Editing a minibinder against a bacterial ArsR-family regulator

The target is a bacterial DNA-binding transcriptional regulator of the ArsR family, or possibly one domain of it.

Target sequence: MDDALRAVADPTRRAIMELVRDGERSAGELARNFPGISRPAVSQHLRVLADAGLVDVRRDGNRRLYALRPEGLDDAAGFIERMWSAQLRRLKEAVENE

Starting binder sequence: STFAEAAKELAKELSGSDSIHSKVPSQILDFIVENLSLFSKKQILKYLDLLEEAGDLLKAGNDLEALLKLAETFVEVMEDAEEAASQ

Here is the predicted structure of the unmutated complex.
Amino acid sequence: MDDALRAVADPTRRAIMELVRDGERSAGELARNFPGISRPAVSQHLRVLADAGLVDVRRDGNRRLYALRPEGLDDAAGFIERMWSAQLRRLKEAVENE
Amino acid sequence: STFAEAAKELAKELSGSDSIHSKVPSQILDFIVENLSLFSKKQILKYLDLLEEAGDLLKAGNDLEALLKLAETFVEVMEDAEEAASQ
């Protein structure tokens, strides 16, 4: 399984990505949104996301701030988008005809 | 089958990109093909509709939402496969 897929398959990590979509957050700030999860567990989730290239970390004094990494989400090809629609239609037709 | 061959071809083309928006659906398609006997036609059509929705989100510039849709699609595929295997 690809590192990126593994990283986003976890619902806590998906929620973290939504929380950092519009701005930087520290691990402590993020942890307040997950009261059933320890601070070290939140930090481990952030490490997994960073290793997958989905979040950036920068130091702000004594704290680490995490933000969505735009390059980790960059879609490099409009070709893929165009080919995607046509190919999905082809696949749907193949399924329906079997 | 014709679906399996077409899906493997698309997965191969998607795997050639470094984009997470290509790699994730490539892996979803590969998993479906490798476990094809676990899924009904209705389920496969549902997954293809969800993949199309993710593509629509990408076209709209909603890159995070598209990735989240792809991840949710994969989780649904895995849950359906696990349920089928347990029966």

All the structures and effects described here come from computational prediction of the binding interface, and none has been measured.

Mutant 1. Q: The template, meaning the best design so far, is the starting binder. Its Leu48 rests against target Leu91 and Lys92, and its Phe74 against target Met1 and Leu5. What are Leu48→Tyr and Phe74→Asp likely to do to binding?

A: Likely diminish it greatly. The mutant cannot be placed on the target with confidence, so its contacts are unknown. Tyrosine may be too bulky for its site, and aspartate brings a charge to a hydrophobic patch. Either edit could be responsible.

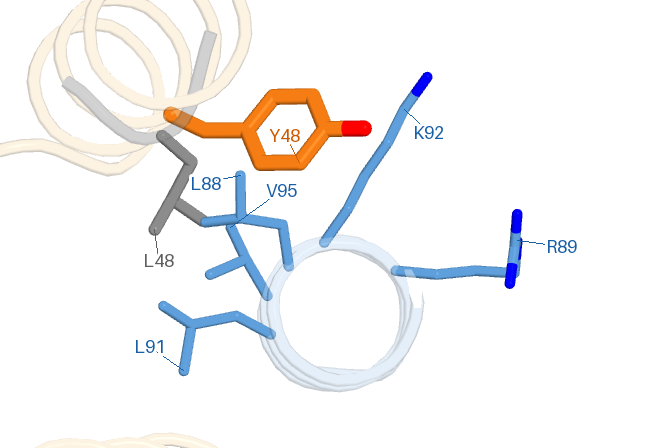
Leu48→Tyr near target Leu88, Leu91, Lys92 and Val95, with the old side chain gray, the new one orange and target residues blue. Dashes in these pictures mark polar contacts in a single prediction; a bond that most other predictions lack is treated as absent in the text.

Mutant 2. Q: Binder Glu13, in helix 1, only grazes target Met83 and Gln87, while Phe74, in helix 4, covers target Met1 and Leu5. Do Glu13→Arg and Phe74→Ala make this a weaker binder in the model?

A: Yes, weaker. Arg13 stays at the fringe, and Ala74 hardly reaches target Leu5. Binder Ser19 also loses its hydrogen bond to the backbone of target Asp74. Removing the ring's hydrophobic surface is a plausible cause, though neither edit is tested alone.

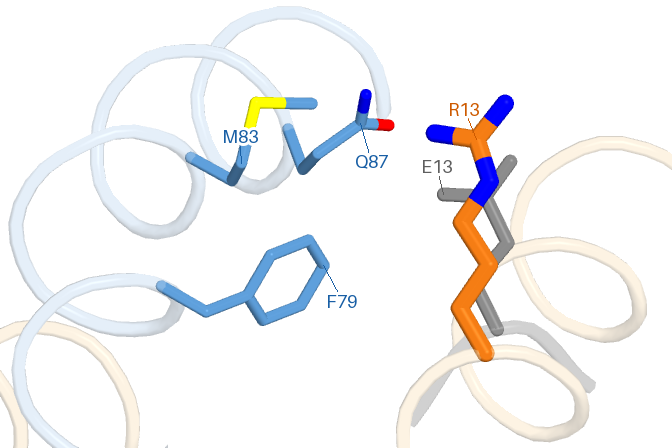
Glu13→Arg beside target Phe79, Met83 and Gln87.

Mutant 3. Q: Binder Ile44, in helix 3, sits against target Val95, and Val75, in helix 4, against target Ala9. Say we engineer in Ile44→Glu and Val75→Ala. Gain, loss, or no real change in predicted binding?

A: Loss, with no reliable pose. Both edits reduce hydrophobic surface, and Glu44 would put a negative charge near target Glu98, which may be unfavorable.

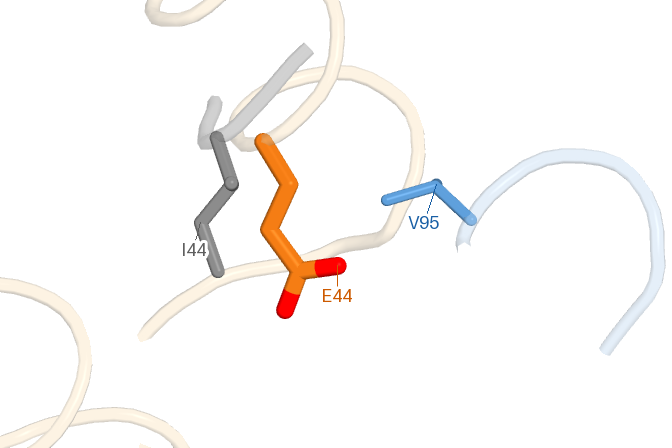
Ile44→Glu beside target Val95.

Mutant 4. Q: Binder Glu13 brushes target Met83 and Gln87. Binder Glu52, in helix 3, lies against target Leu88 and forms a salt bridge with target Lys92. Predicted gain, loss or no change from Glu13→Asp and Glu52→Arg?

A: A large loss, and the binding mode is uncertain. Arginine would turn the attraction to target Lys92 into repulsion, which seems the likelier cause, although aspartate is also a poorer helix former than glutamate.

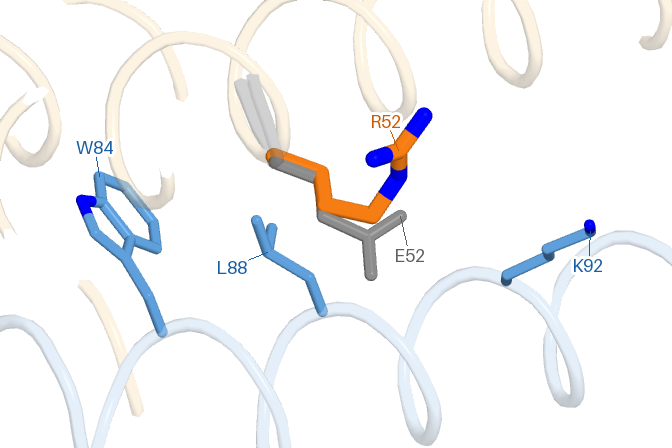
Glu52→Arg near target Trp84, Leu88 and Lys92.

Mutant 5. Q: In binder helix 2, His21 leans on target Leu73 and hydrogen-bonds to its backbone, while Leu29 only skims target Leu91. Does the mutant with His21→Phe and Leu29→Lys show enhanced predicted affinity over the template?

A: No, greatly diminished, and no dependable complex emerges. Phenylalanine cannot make histidine's side-chain hydrogen bond. Lysine could also disturb the binder's own packing if Leu29 helps hold the helices together.

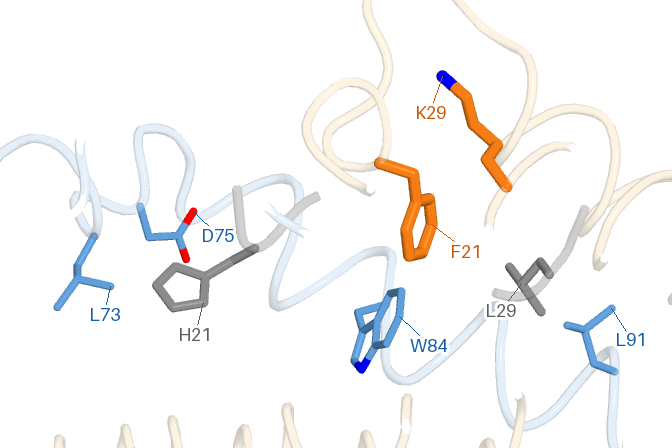
His21→Phe and Leu29→Lys, laid onto the template's pose, with target Leu73, Asp75, Trp84 and Leu91.

Mutant 6. Q: Binder Val24, in helix 2, touches target Leu5, and binder Phe74 touches both that residue and target Met1. What are Val24→Leu and Phe74→Leu likely to do to binding?

A: Likely diminish it, though the pose is too uncertain to read. Both edits stay hydrophobic, which suggests that shape matters around target Leu5.

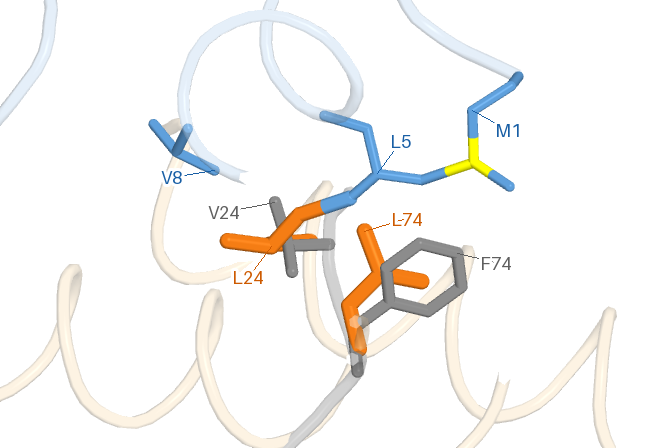
Val24→Leu and Phe74→Leu around target Met1, Leu5 and Val8.

Mutant 7. Q: Binder Asp63 makes slight contact with target Leu73, and binder Leu68, in helix 4, lies across target Arg14 and Glu18. Are Asp63→Glu and Leu68→Lys expected to weaken binding?

A: Yes. Glu63 stays peripheral, and Lys68 keeps the contact with target Arg14 but loses Glu18. Binder Glu65 now sits close to target Glu18, and binder Leu64 parts from target Leu68. Reduced packing and neighboring like charges may both contribute.

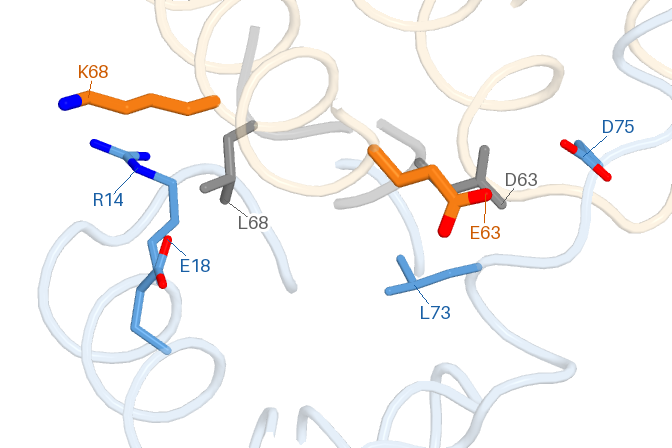
Asp63→Glu and Leu68→Lys with target Arg14, Glu18, Leu73 and Asp75.

Mutant 8. Q: Binder Asp18, in a loop, has no consistent target contact, and binder Ile44 rests on target Val95. Say we introduce Asp18→Ser and Ile44→Lys. Gain, loss, or no real change in predicted binding?

A: Gain, and both edits enter the template. Lys44 still rests on target Val95 and adds a salt bridge to target Glu98. Lysine's hydrocarbon stem and charged tip plausibly suit this pair of neighbors. Ser18 makes no steady contact, but an indirect effect remains possible. Among other shifts, binder Lys23 pairs with target Asp2 and binder Ala6 meets target Arg90.

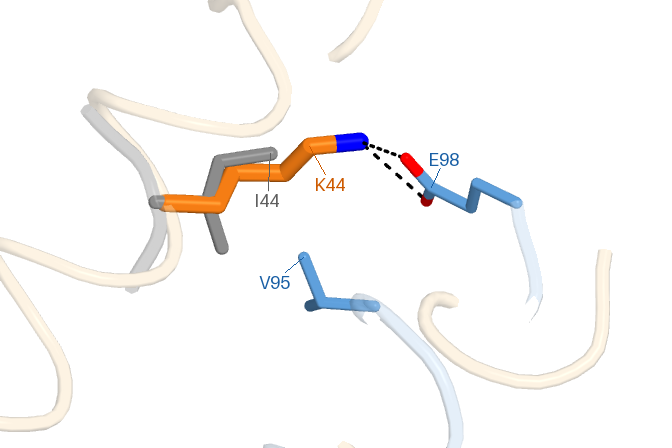
Ile44→Lys with target Val95 and Glu98.

Mutant 9. Q: Binder Leu29 is marginally in touch with target Leu91, while Leu64, in helix 4, nestles among target Met17, Arg21 and Leu73. Predicted gain, loss or no change from Leu29→Gly and Leu64→Tyr?

A: A large loss, without a trustworthy pose. Glycine may destabilize binder helix 2, and tyrosine may overfill the space that Leu64 occupies.

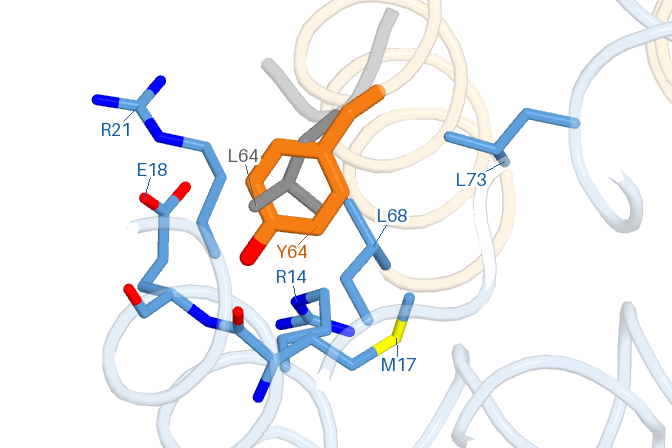
Leu64→Tyr among target Arg14, Met17, Glu18, Arg21, Leu68 and Leu73.

Mutant 10. Q: Binder Ser22, in helix 2, just brushes target Ile80. Does the Ser22→Tyr mutant show enhanced predicted affinity over the template?

A: No, greatly diminished. Tyr22 contacts target Ala76, Phe79 and Ile80 and hydrogen-bonds to the Ala76 backbone, while binder Ile20 loses target Leu73. The new contacts do not explain the loss, but the large ring may disturb how helix 2 sits.

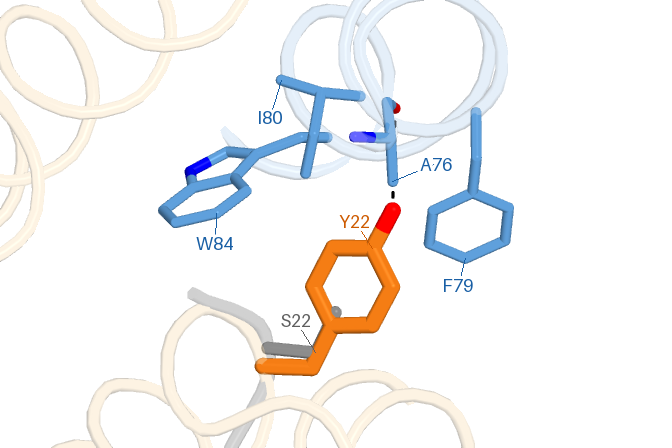
Ser22→Tyr near target Ala76, Phe79, Ile80 and Trp84.

Mutant 11. Q: Binder Thr2, in the opening loop, touches target Ala94, and binder Lys23 forms a salt bridge with target Asp2. What are Thr2→Phe and Lys23→Glu likely to do to binding?

A: Likely diminish it sharply, with the pose left in doubt. Glu23 would face a like charge in target Asp2, although the added bulk of Phe2 could also be at fault.

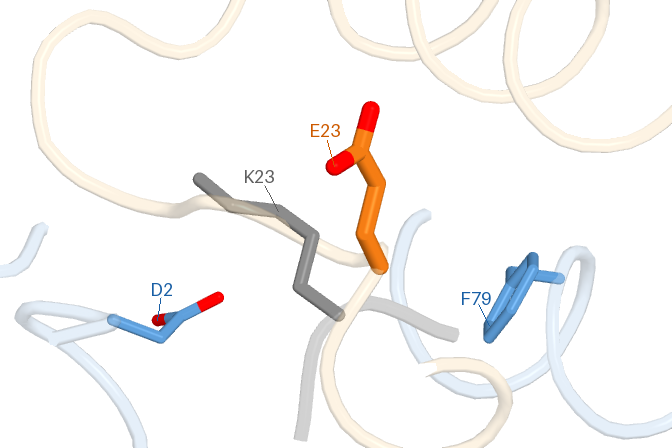
Lys23→Glu with target Asp2 and Phe79.

Mutant 12. Q: Binder Ala6, in helix 1, lies against target Arg90, and binder Leu29 grazes target Leu91. Do Ala6→Gln and Leu29→Ser make this a weaker binder in the model?

A: Yes, much weaker, and its placement is unreliable. Glutamine may crowd the target helix. Lysine, glycine and serine at binder position 29 have now all accompanied large predicted losses, hinting that leucine supports the fold, though each came with a second edit.

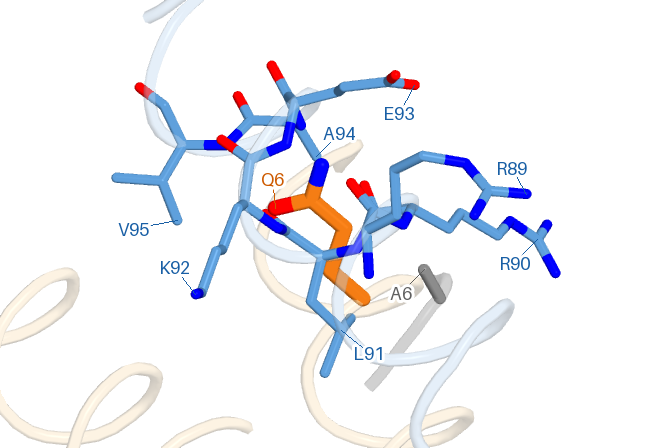
Ala6→Gln, laid onto the template's pose, beside target residues Arg89 to Val95.

Mutant 13. Q: Binder Lys44 touches target Val95 and pairs with target Glu98, while binder Phe74 covers target Met1 and Leu5. Say we make Lys44→Glu and Phe74→Leu. Gain, loss, or no real change in predicted binding?

A: Loss. Glu44 keeps target Val95 but loses the salt bridge, and Leu74 keeps target Leu5 but loses Met1. New hydrogen bonds from the binder's N-terminus to target Glu98 apparently do not compensate. The result fits mutants 3 and 6, without separating the two edits.

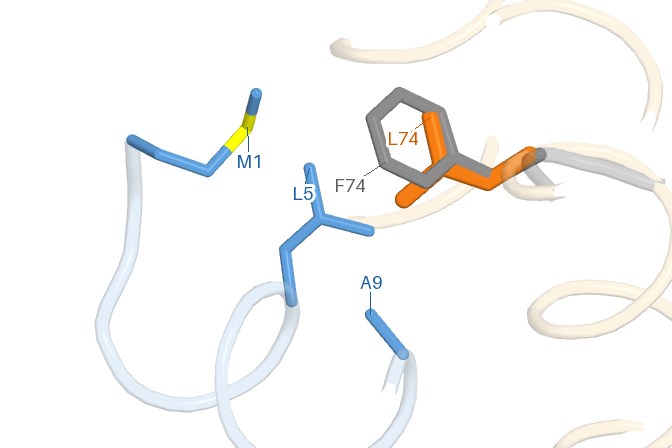
Phe74→Leu near target Met1, Leu5 and Ala9.

Mutant 14. Q: In binder helix 4, Ala71 sits against target Val8, and Val75 against target Ala9. Predicted gain, loss or no change from Ala71→Ser and Val75→Ile?

A: Loss. Ser71 still meets target Val8, but Ile75 only skims target Ala9 and Arg14. Other contacts shift both ways, with binder Leu10 leaving target Trp84, for example. Both new side chains are a little larger and may hinder a close fit.

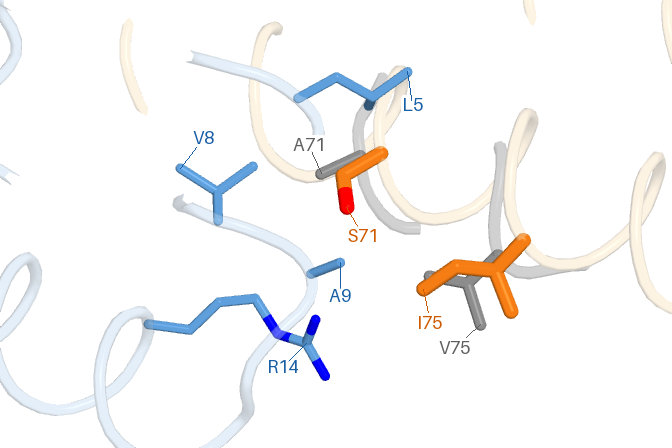
Ala71→Ser and Val75→Ile with target Leu5, Val8, Ala9 and Arg14.

Mutant 15. Q: Binder Leu51, in helix 3, contacts target Leu88, and binder Val75 contacts target Ala9. Does the mutant with Leu51→Met and Val75→Asn show enhanced predicted affinity over the template?

A: Yes, enhanced, and both edits are carried forward. Met51 keeps target Leu88, lies against target Trp84 and hydrogen-bonds to it through the binder backbone. Asn75 only brushes target Ala9 and Arg14. Binder Ala71 now reaches target Arg14, while the Lys23 salt bridge to target Asp2 disappears. Flexible methionine may fit well against tryptophan, but the credit cannot be divided.

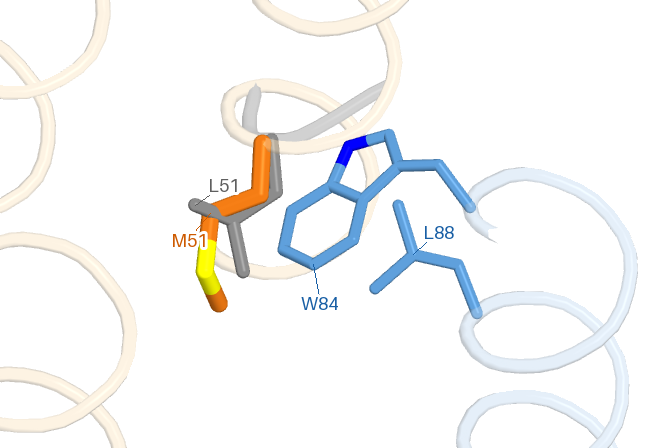
Leu51→Met beside target Trp84 and Leu88.

Mutant 16. Q: Binder Ala71 now rests against target Val8 and Arg14. What is Ala71→Gly likely to do to binding?

A: Likely enhance it greatly, and this mutant becomes the template. Gly71 has little contact with either residue, but binder Val24 gains target Val8 and binder Leu67 gains target Leu54. Removing the methyl group probably lets the neighbors settle closer, which also fits the loss seen with the larger serine in mutant 14.

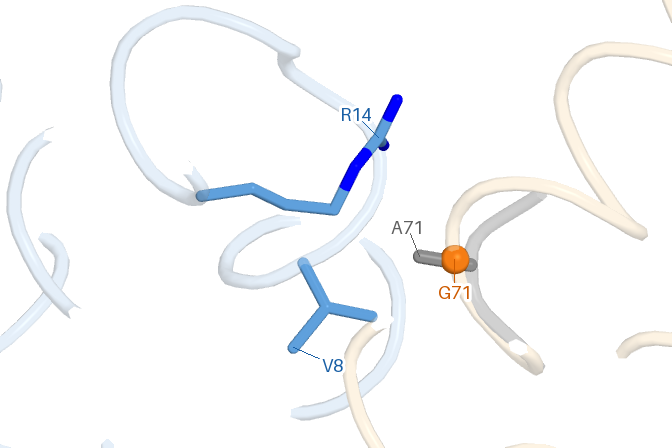
Ala71→Gly beside target Val8 and Arg14.

The best design overall is mutant 16, which carries Asp18→Ser, Ile44→Lys, Leu51→Met, Ala71→Gly and Val75→Asn. It is predicted to bind far better than the starting design, with a confidently modelled interface.

Final binder sequence: STFAEAAKELAKELSGSSSIHSKVPSQILDFIVENLSLFSKKQKLKYLDLMEEAGDLLKAGNDLEALLKLGETFNEVMEDAEEAASQ

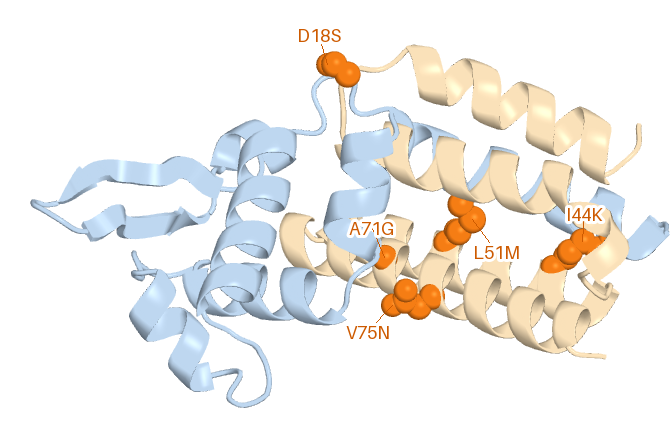
The final complex, with the target pale blue, the binder pale orange and the side chains that differ from the start as orange spheres.

Along the target's C-terminal helix, the predictions favor hydrophobic cover of Trp84, Leu88, Leu91 and Val95, supplied by binder Phe3, Leu10, Leu14, Pro25, Leu45, Leu48 and Met51. Complementary charges flank this surface: binder Glu9 pairs with target Arg90, Asp49 and Glu52 with target Lys92, and Lys44 with target Glu98.

Toward the target's N-terminus, they favor a close fit. Binder Val24 and Phe74 cover target Leu5, and Gly71 leaves room near target Val8. In the final model, polar binder Asn75 hydrogen-bonds to target Arg14 and the backbone of target Ala9. Binder Leu64, Leu67 and Leu68 add packing, Glu65 pairs with target Arg21, and Ser19 and His21 hydrogen-bond to the target backbone at Asp74 and Leu73, respectively.

The clearest thing to avoid is a bulky ring at binder position 22, and even alanine is less favored than glycine at 71. Paired edits give less certain warnings against charge reversals at binder positions 23, 44 and 52, aromatic rings at 48 and 64, and replacing His21, Leu29 or Phe74.